# A minibinder against ribosome-binding factor A

The most distinctive residue at this site on Bacteroidota ribosome-binding factor A is an exposed phenylalanine, the second of a consecutive pair on a strand. Beside it lie a methionine, serines and the hydrophobic face of a helix near the C-terminus. All structures and binding outcomes here were computed, not measured.

Target sequence: MEESKRQKQVARLIQEEMTTLFQREGLSIVQGGMVSISKVAITPDLLEARIYLSFFKIEDPKALLAGIKEKTGELRGALGNKLRNQLRRIPELQFFLDDTLDHVQHMDDLFKRIKDNS

Starting binder, 72 residues: EDVRTFPLPEGASEEDADAMLAFWVVNSPGEYRFDPPDGNRRTARVERDGKTRTLTFVVEDGKIVRYEVRLN

Predicted starting complex, target first:
């Protein structure tokens, strides 16, 4: 099933606002490393948002992911307060680790560009 | 509110600062740039839809001792 225009719009809004929320709450830099939202996928019924997290230099990724999952209700509440005027219903949040090779390659490419004084 | 400062007394060396800034901009929506070096501060910015997000690492004695996040 292809994503609808609404699914893509909702996913984009959630990714942007969750990124902001993580930055405001100090969740983007933890344990001497970093956490980022690499992708958000919305189910076709618009009831669940699957949030994929990318980690950089995190010593215990499974423990950090579990800790973020424990905060799901708080994060959804904060997301709802921010997006209430844009979405009729805030989807339930599920968090996953995105450890794909694509993210490693993107980091390597961008890091090389930084060394050249972008 | 615009600026939040977080301590980072252990864990990250100055050598990691550029990689962490790169990680941050790759995963932030928007157009990015890296500021020129400014003493012991290293800064990246991301802008989207009129909003600017800024991450600055403050380095002392070869280590990142804190970071600042600016949101509008």
């Amino acid at each position: 099933m292809e994503e609808s225009k609404r699914q893509k719009q909702v996913a984009r809004l959630i990714q942007e606002e969750m990124t902001t929320l993580f930055q405001r709450e100090g969740l983007s830099i933890v344990q001497g490393g970093m956490v980022s939202i690499s992708k958000v996928a919305i189910t076709p019924d618009l009831l669940e948002a699957r949030i994929y997290l990318s980690f950089f230099k995190i010593e215990d990724p499974k423990a950090l992911l579990a800790g973020i999952k424990e905060k799901t209700g708080e994060l959804r509440g904060a997301l709802g307060n921010k997006l209430r005027n844009q979405l009729r219903r805030i989807p339930e949040l599920q968090f996953f680790l995105d450890d794909t090779l694509d993210h490693v390659q993107h980091m390597d490419d961008l890091f090389k560009r930084i060394k050249d004084n972008s | 509110e615009d600026v939040r400062t977080f301590p980072l007394p252990e864990g990250a060396s100055e050598e990691d600062a550029d990689a962490m800034l790169a990680f941050w901009v790759v995963n932030s929506p928007g157009e990015y740039r890296f500021d020129p070096p400014d003493g012991n501060r290293r800064t990246a910015r991301v802008e989207r839809d009129g909003k600017t997000r800024t991450l600055t690492f403050v380095v002392e004695d070869g280590k990142i001792v804190r970071y600042e996040v600016r949101l509008n």

The binder's helix lay across that phenylalanine, target F56, while its strands reached toward target R24 and I29. Target residues are labelled as such throughout; all others are the binder's. Each variant was compared with the baseline, the best design up to that point.

## F6L+L8V

F6, on the first strand, rested against target G26, and L8, in the following loop, against target I29. Following F6L+L8V, the complex showed essentially unchanged predicted binding, and the baseline stayed. V8 still met target I29, while L6 only grazed target Q23 and G26. This edge seemed to tolerate smaller hydrophobic side chains.

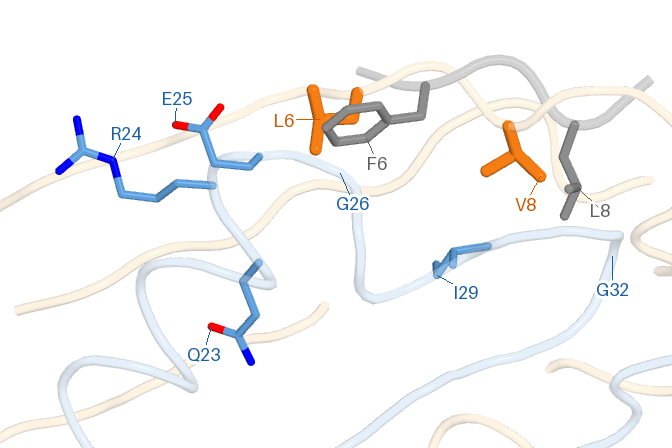
F6L+L8V near target G26 and I29, with old side chains in gray, new ones in orange and target residues in blue. Each close-up shows one of several predicted models, with close polar atoms joined by dashes; the description keeps to bonds found in a majority of the models.

## F23Y+V69E

F23, on the helix, sat among target M34, S36, S54, F55, F56 and M107. V69, on the last strand, touched target Q23. The binder was altered by F23Y+V69E, and its predicted grip loosened, so the pair was dropped. No reliable pose emerged. An added hydroxyl in an enclosed pocket or a new charge at a contact could have been responsible.

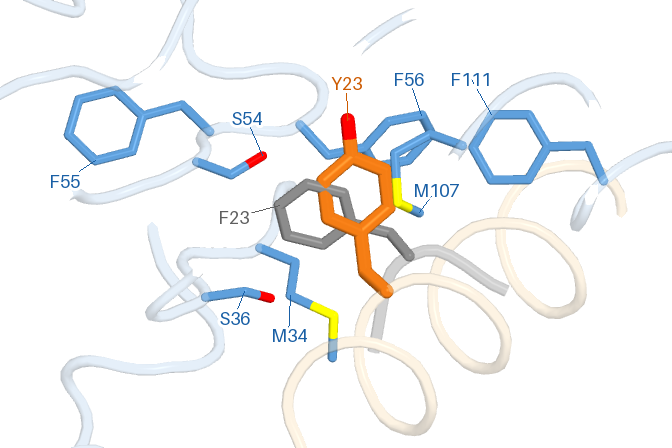
F23Y among target M34, S36, S54, F55, F56 and M107.

## F23W+Y67I

The same pocket phenylalanine was changed along with Y67, a last-strand residue lying against target I29. Due to F23W+Y67I, the predicted interaction was undermined, and neither mutation was kept. The binder again could not be placed with confidence. The pocket may lack room for anything larger than phenylalanine, although the loss of the Y67 ring could also have mattered.

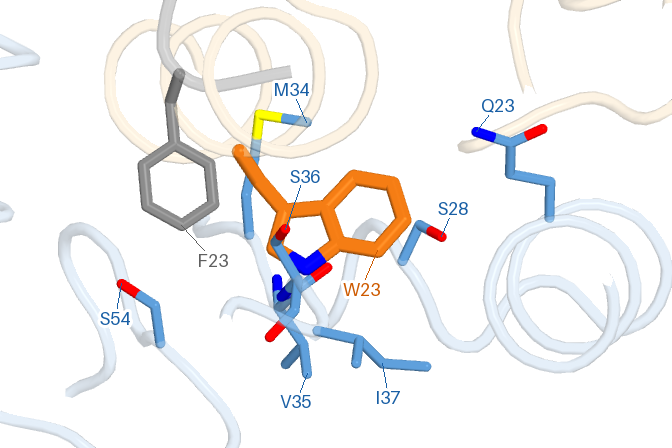
F23W laid onto the earlier design's pose, near target M34, S36 and S54.

## L8E+F34Q

Both were hydrophobic loop residues, L8 touching target I29 and F34 touching target I114. Following L8E+F34Q, the complex showed greatly improved predicted binding and became the baseline.

E8 had no lasting target contact, while Q34 hydrogen-bonded to target S118. Elsewhere, E10 formed a backbone-to-backbone hydrogen bond with target G32, A12 settled against that glycine, and D2 reached target R24. Polar residues may have let the loops seat more favorably, but the two contributions could not be separated.

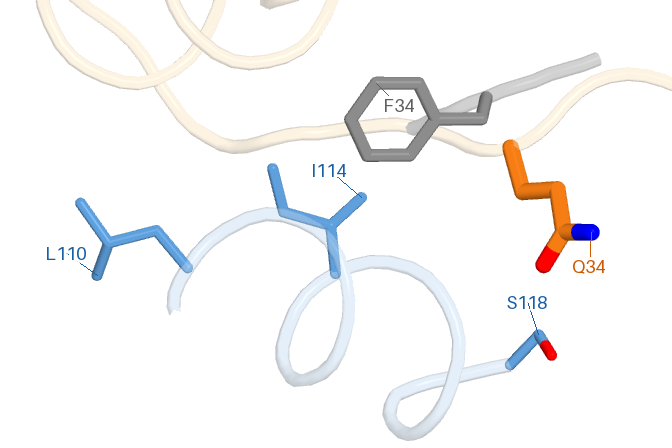
F34Q near target L110, I114 and S118.

## N27H+Q34A

N27, just past the helix, touched target S36, and Q34 held its hydrogen bond to target S118. The binder was altered by N27H+Q34A. Its predicted grip tightened, and both mutations joined E8 in the baseline.

H27 covered target S36 and S38, whereas A34 only brushed target N117. R4 gained a salt bridge to target E25, and A22 met target L110. A flat, polar imidazole plausibly suited the serine surface, though it was not changed alone. The glutamine's hydrogen bond appeared dispensable.

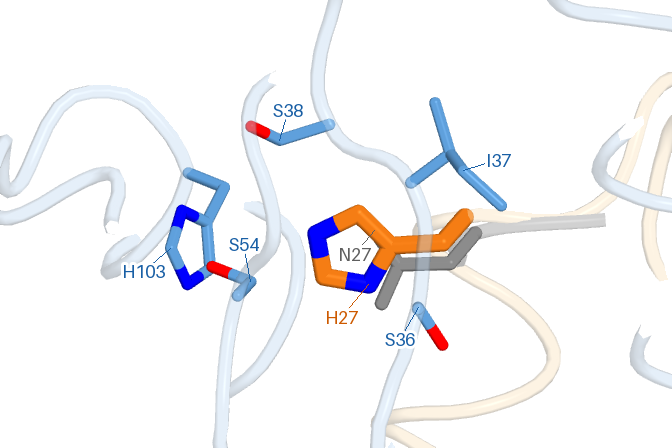
N27H beside target S36, S38 and H103.

## F6M+D16A

F6 now lay against target E25 and G26, and D16, on the helix, formed a salt bridge with target K57. Due to F6M+D16A, the predicted interaction was undermined, and the baseline stood. Of those partners, M6 kept only target G26, and A16 touched target K57 without pairing with its charge. Since leucine had been tolerated at position 6, the lost salt bridge was the likelier cause.

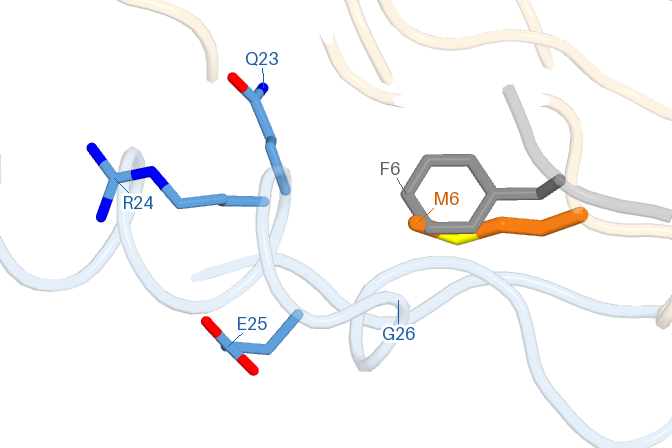
F6M near target R24, E25 and G26.

## R53A+Y67W

R53, on the third strand, hydrogen-bonded to target T20 and Q23, while Y67 touched target I29. Following R53A+Y67W, the complex showed severely impaired predicted binding and was set aside.

W67 reached target G26 as well as I29, but A53 scarcely met target Q23. The S28 hydrogen bond to target Q23 and the R4 salt bridge also disappeared. Removing arginine probably dismantled a polar network, although the bulkier tryptophan may have contributed.

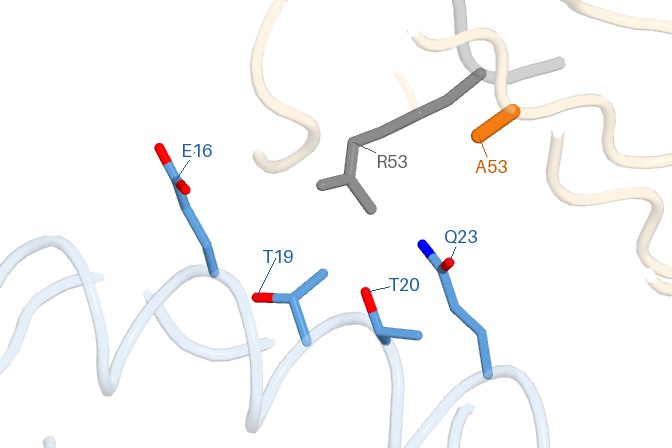
R53A facing target T19, T20 and Q23.

## A22L+S28T

A22, on the helix, fitted against target L110 and F111, and S28, in the next loop, hydrogen-bonded to target Q23. The binder was altered by A22L+S28T, which loosened its predicted grip and was not retained. T28 preserved the bond, while L22 traded target L110 for I114. The shift suggested that alanine let the two helices approach more closely.

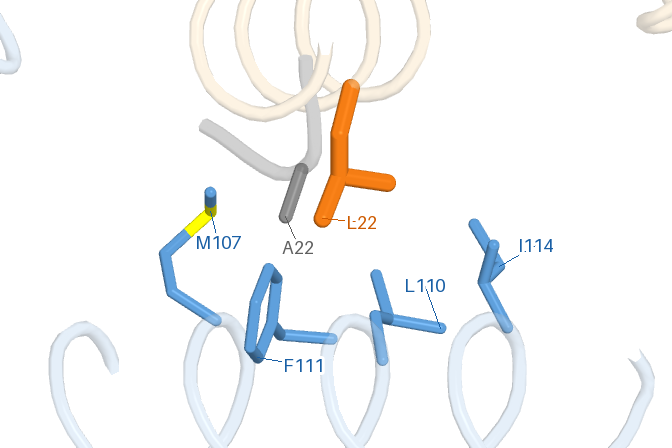
A22L against target L110, F111 and I114.

## D18L+F23N

D18, on the helix, touched target F111 and I114, and F23 filled the pocket beside target F56. Due to D18L+F23N, the predicted interaction was largely undisturbed, and the baseline was not replaced.

L18 lay against target F111 and K115. N23 kept target M34 and M107 and hydrogen-bonded to target S36. That bond, or leucine's hydrophobic contact, may have offset the missing ring. An aromatic residue at 23 was therefore not an absolute requirement.

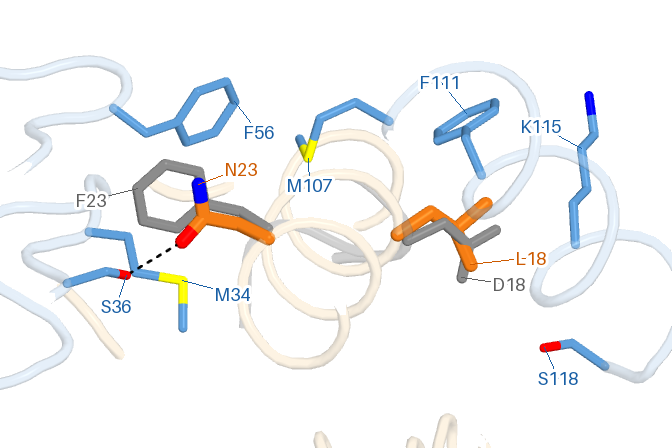
F23N and D18L near target M34, S36, M107, F111 and K115.

## F23L+Y32H

F23 was changed together with Y32, a loop residue spread over target L110, R113 and I114. Following F23L+Y32H, the complex showed sharply impaired predicted binding, and both were discarded.

L23 retained target M34, F56 and M107 but lost target S36, S54 and F55. H32 made no persistent contact, and the R4 salt bridge broke. Leucine offered neither the ring's reach nor asparagine's hydrogen bond, but the loss of tyrosine's coverage could have been just as costly.

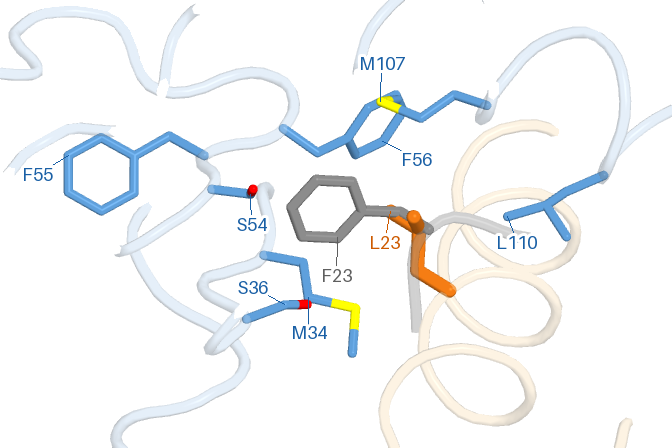
F23L among target M34, S36, F56 and M107.

## Y67T+L71V

On the last strand, Y67 touched target I29 and L71 touched target R24. The binder was altered by Y67T+L71V. Its predicted grip loosened, and the baseline stayed.

T67 still met target I29, and V71 contacted target Q23 and R24, adding a backbone hydrogen bond to the latter. However, the E10 backbone bond to target G32 vanished. The smaller side chains may have shifted the sheet at that loop's expense.

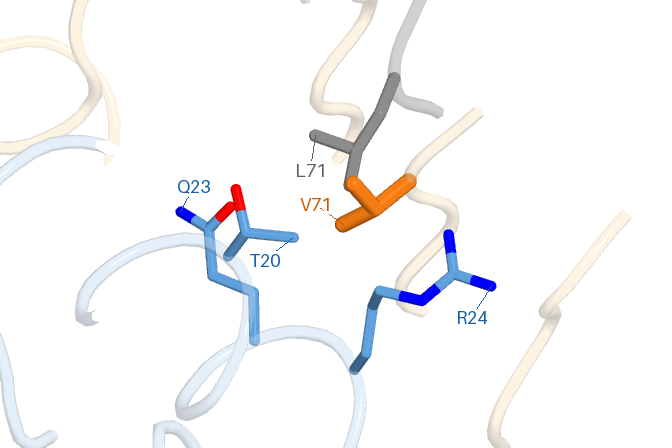
L71V near target T20, Q23 and R24.

## D35N+F57Y

D35, in a loop, made a backbone hydrogen bond with target N117, and F57, on the third strand, lay against target I29. Due to D35N+F57Y, the predicted interaction was badly undermined, and the variant was dropped. N35 only skimmed target N117, while Y57 kept target I29. The hydroxyl may have been awkward in this hydrophobic spot, but the contacts did not explain so large a decline.

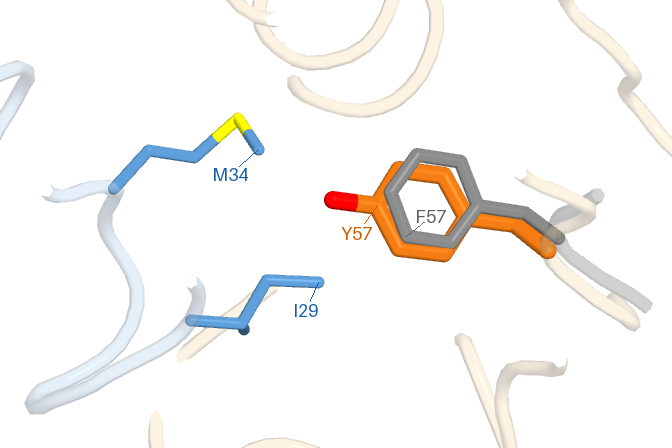
F57Y beside target I29 and M34.

## A22W+H27Q

A22 faced target L110 and F111, and H27 covered target S36 and S38. Following A22W+H27Q, the complex showed impaired predicted binding, so neither was adopted.

W22 touched target L110 and I114 but not F111. Q27 hydrogen-bonded to target S36 but lost S38, and F23 lost target F55. As with leucine, bulk at 22 may have disturbed the seating of the helix, though the missing imidazole was also a candidate.

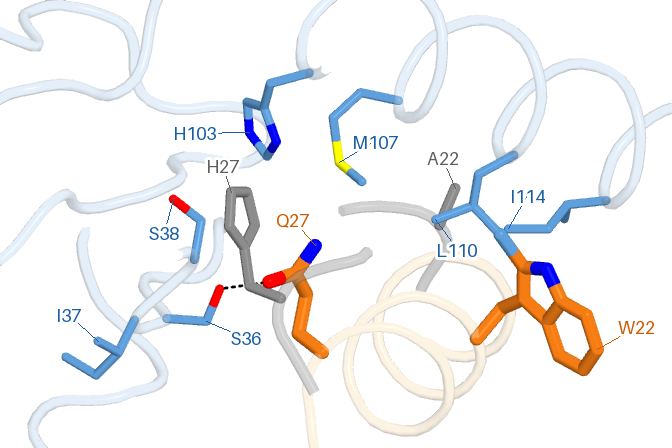
H27Q and A22W near target S36, S38, L110 and I114.

## F6Y+H27N

F6 rested on target E25 and G26, while the mutation at 27, over target S36 and S38, restored the starting residue. The binder was altered by F6Y+H27N, loosening its predicted grip, and the baseline was kept.

Y6 hydrogen-bonded to the backbone of target R24 and G26, and N27 to target H103. Yet the target S38 contact, the R4 salt bridge and A22's contact with target L110 were lost. All had arrived with N27H+Q34A, which supported a role for histidine without isolating it.

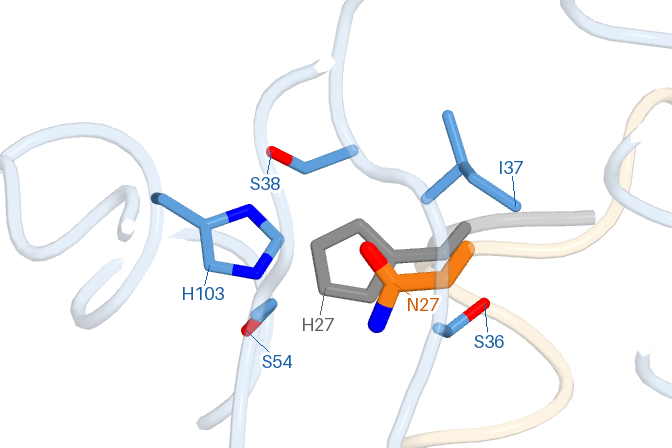
H27N near target S36, S38 and H103.

## V25I+L71A

V25, on the helix, touched target L110, and L71 lay against target R24. Due to V25I+L71A, the predicted interaction was heavily undermined, and the pair was rejected. I25 added target I114, but A71 had no stable contact, and R53 lost its bond to target Q23. Alanine was probably too short to support this edge, although crowding by isoleucine could not be excluded.

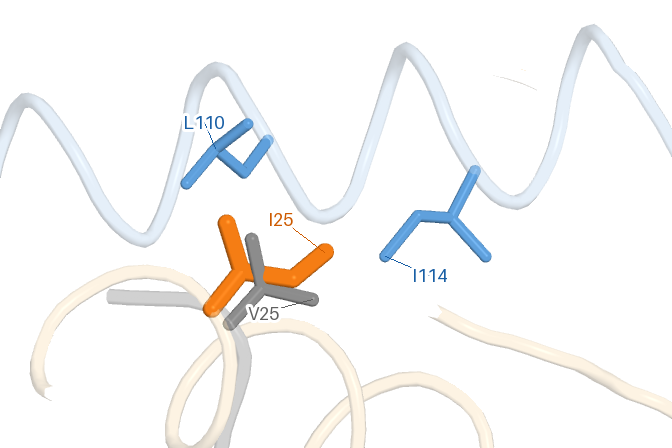
V25I against target L110 and I114.

## R4E+A44L

R4, on the first strand, lay against the like-charged target R24 and formed a salt bridge with target E25. A44, on the second strand, just grazed target I114. Following R4E+A44L, the complex showed greatly impaired predicted binding and was abandoned. No dependable pose was obtained. Glutamate might have been repelled by target E25, or leucine might have crowded the binder's fold.

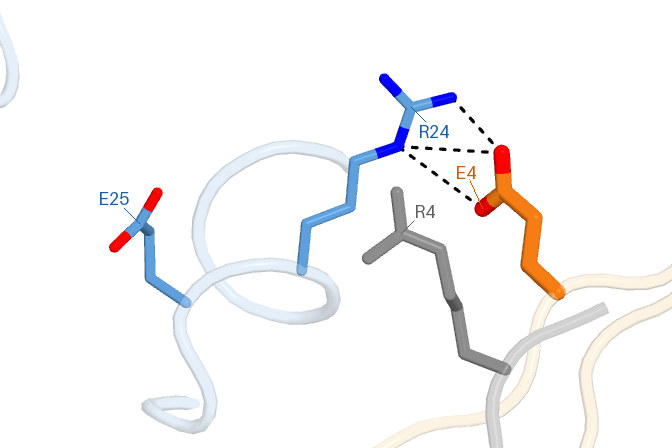
R4E beside target R24 and E25.

## A19L+F57Y

A19, on the helix, sat against target F56 and F111, and F57 against target I29. The binder was altered by A19L+F57Y. Its predicted grip loosened, and the baseline held.

L19 kept both phenylalanines, but Y57 lost steady contact, and E10 and A12 left target G32. Both variants carrying F57Y fared poorly, which cast suspicion on the hydroxyl, though leucine may also have displaced the helix.

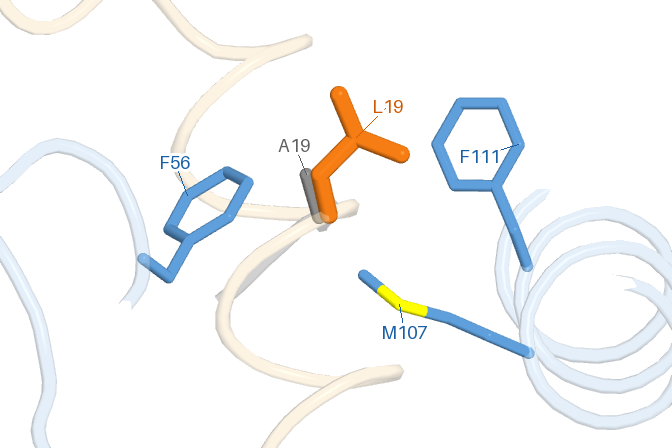
A19L near target F56, M107 and F111.

## V26L+D35N

V26, at the helix's end, contacted target H103, H106, M107 and L110, and D35 had its backbone bond to target N117. Due to V26L+D35N, the predicted interaction was essentially undisturbed, and the baseline remained. L26 kept the same partners, and N35 kept the bond. Position 26 evidently had some spare room, and the tolerance of D35N here pointed toward F57Y in their earlier pairing.

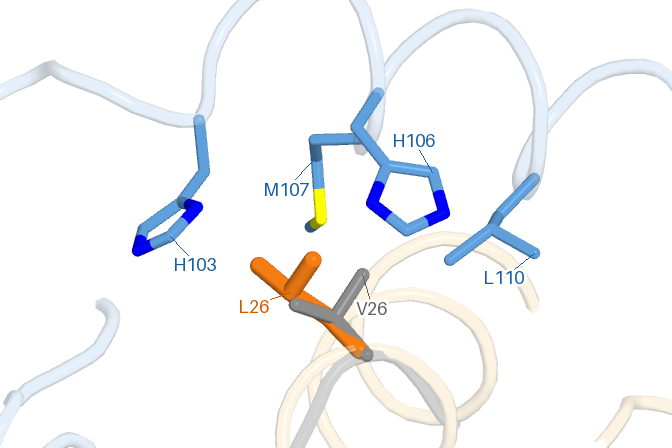
V26L among target H103, H106, M107 and L110.

## The resulting design and what the predictions favor

The best design carried L8E+N27H+F34A relative to the start. Its predicted binding was far better, and its interface was modelled with confidence.

Final sequence: EDVRTFPEPEGASEEDADAMLAFWVVHSPGEYRADPPDGNRRTARVERDGKTRTLTFVVEDGKIVRYEVRLN

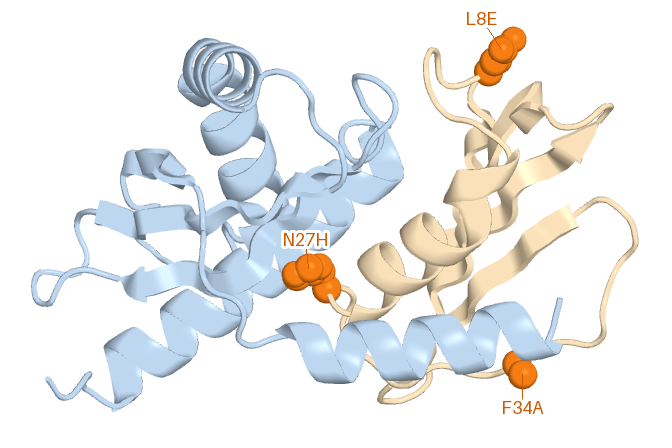
The final complex, with the target in pale blue, the binder in pale orange and side chains differing from the start as orange spheres.

Because mutations came in pairs, preferences at single positions remain inferences. At the center, the predictions favor phenylalanine at 23 in the pocket around target M34, F56 and M107, with asparagine a possible alternative alongside L18. They favor alanines at 19 and 22 against target F111, valine or leucine at 26, histidine at 27 over target S36 and S38, and tyrosine at 32 along the target's C-terminal helix.

Around the rim, they favor R4 by target E25, D16 by target K57, and R53 bonding to target T20 and Q23. F57 and Y67 suit target I29, and L71 suits target R24. Positions 8 and 34 did not need large hydrophobic residues: glutamate and alanine served, with the loop after position 8 meeting target G32.

The predictions argue against larger rings at 23, bulk at 19 or 22, a hydroxyl at 57, charge reversal at 4, and truncation at 53 or 71. New hydrogen bonds were no guarantee of better predicted binding, especially when established contacts were lost elsewhere.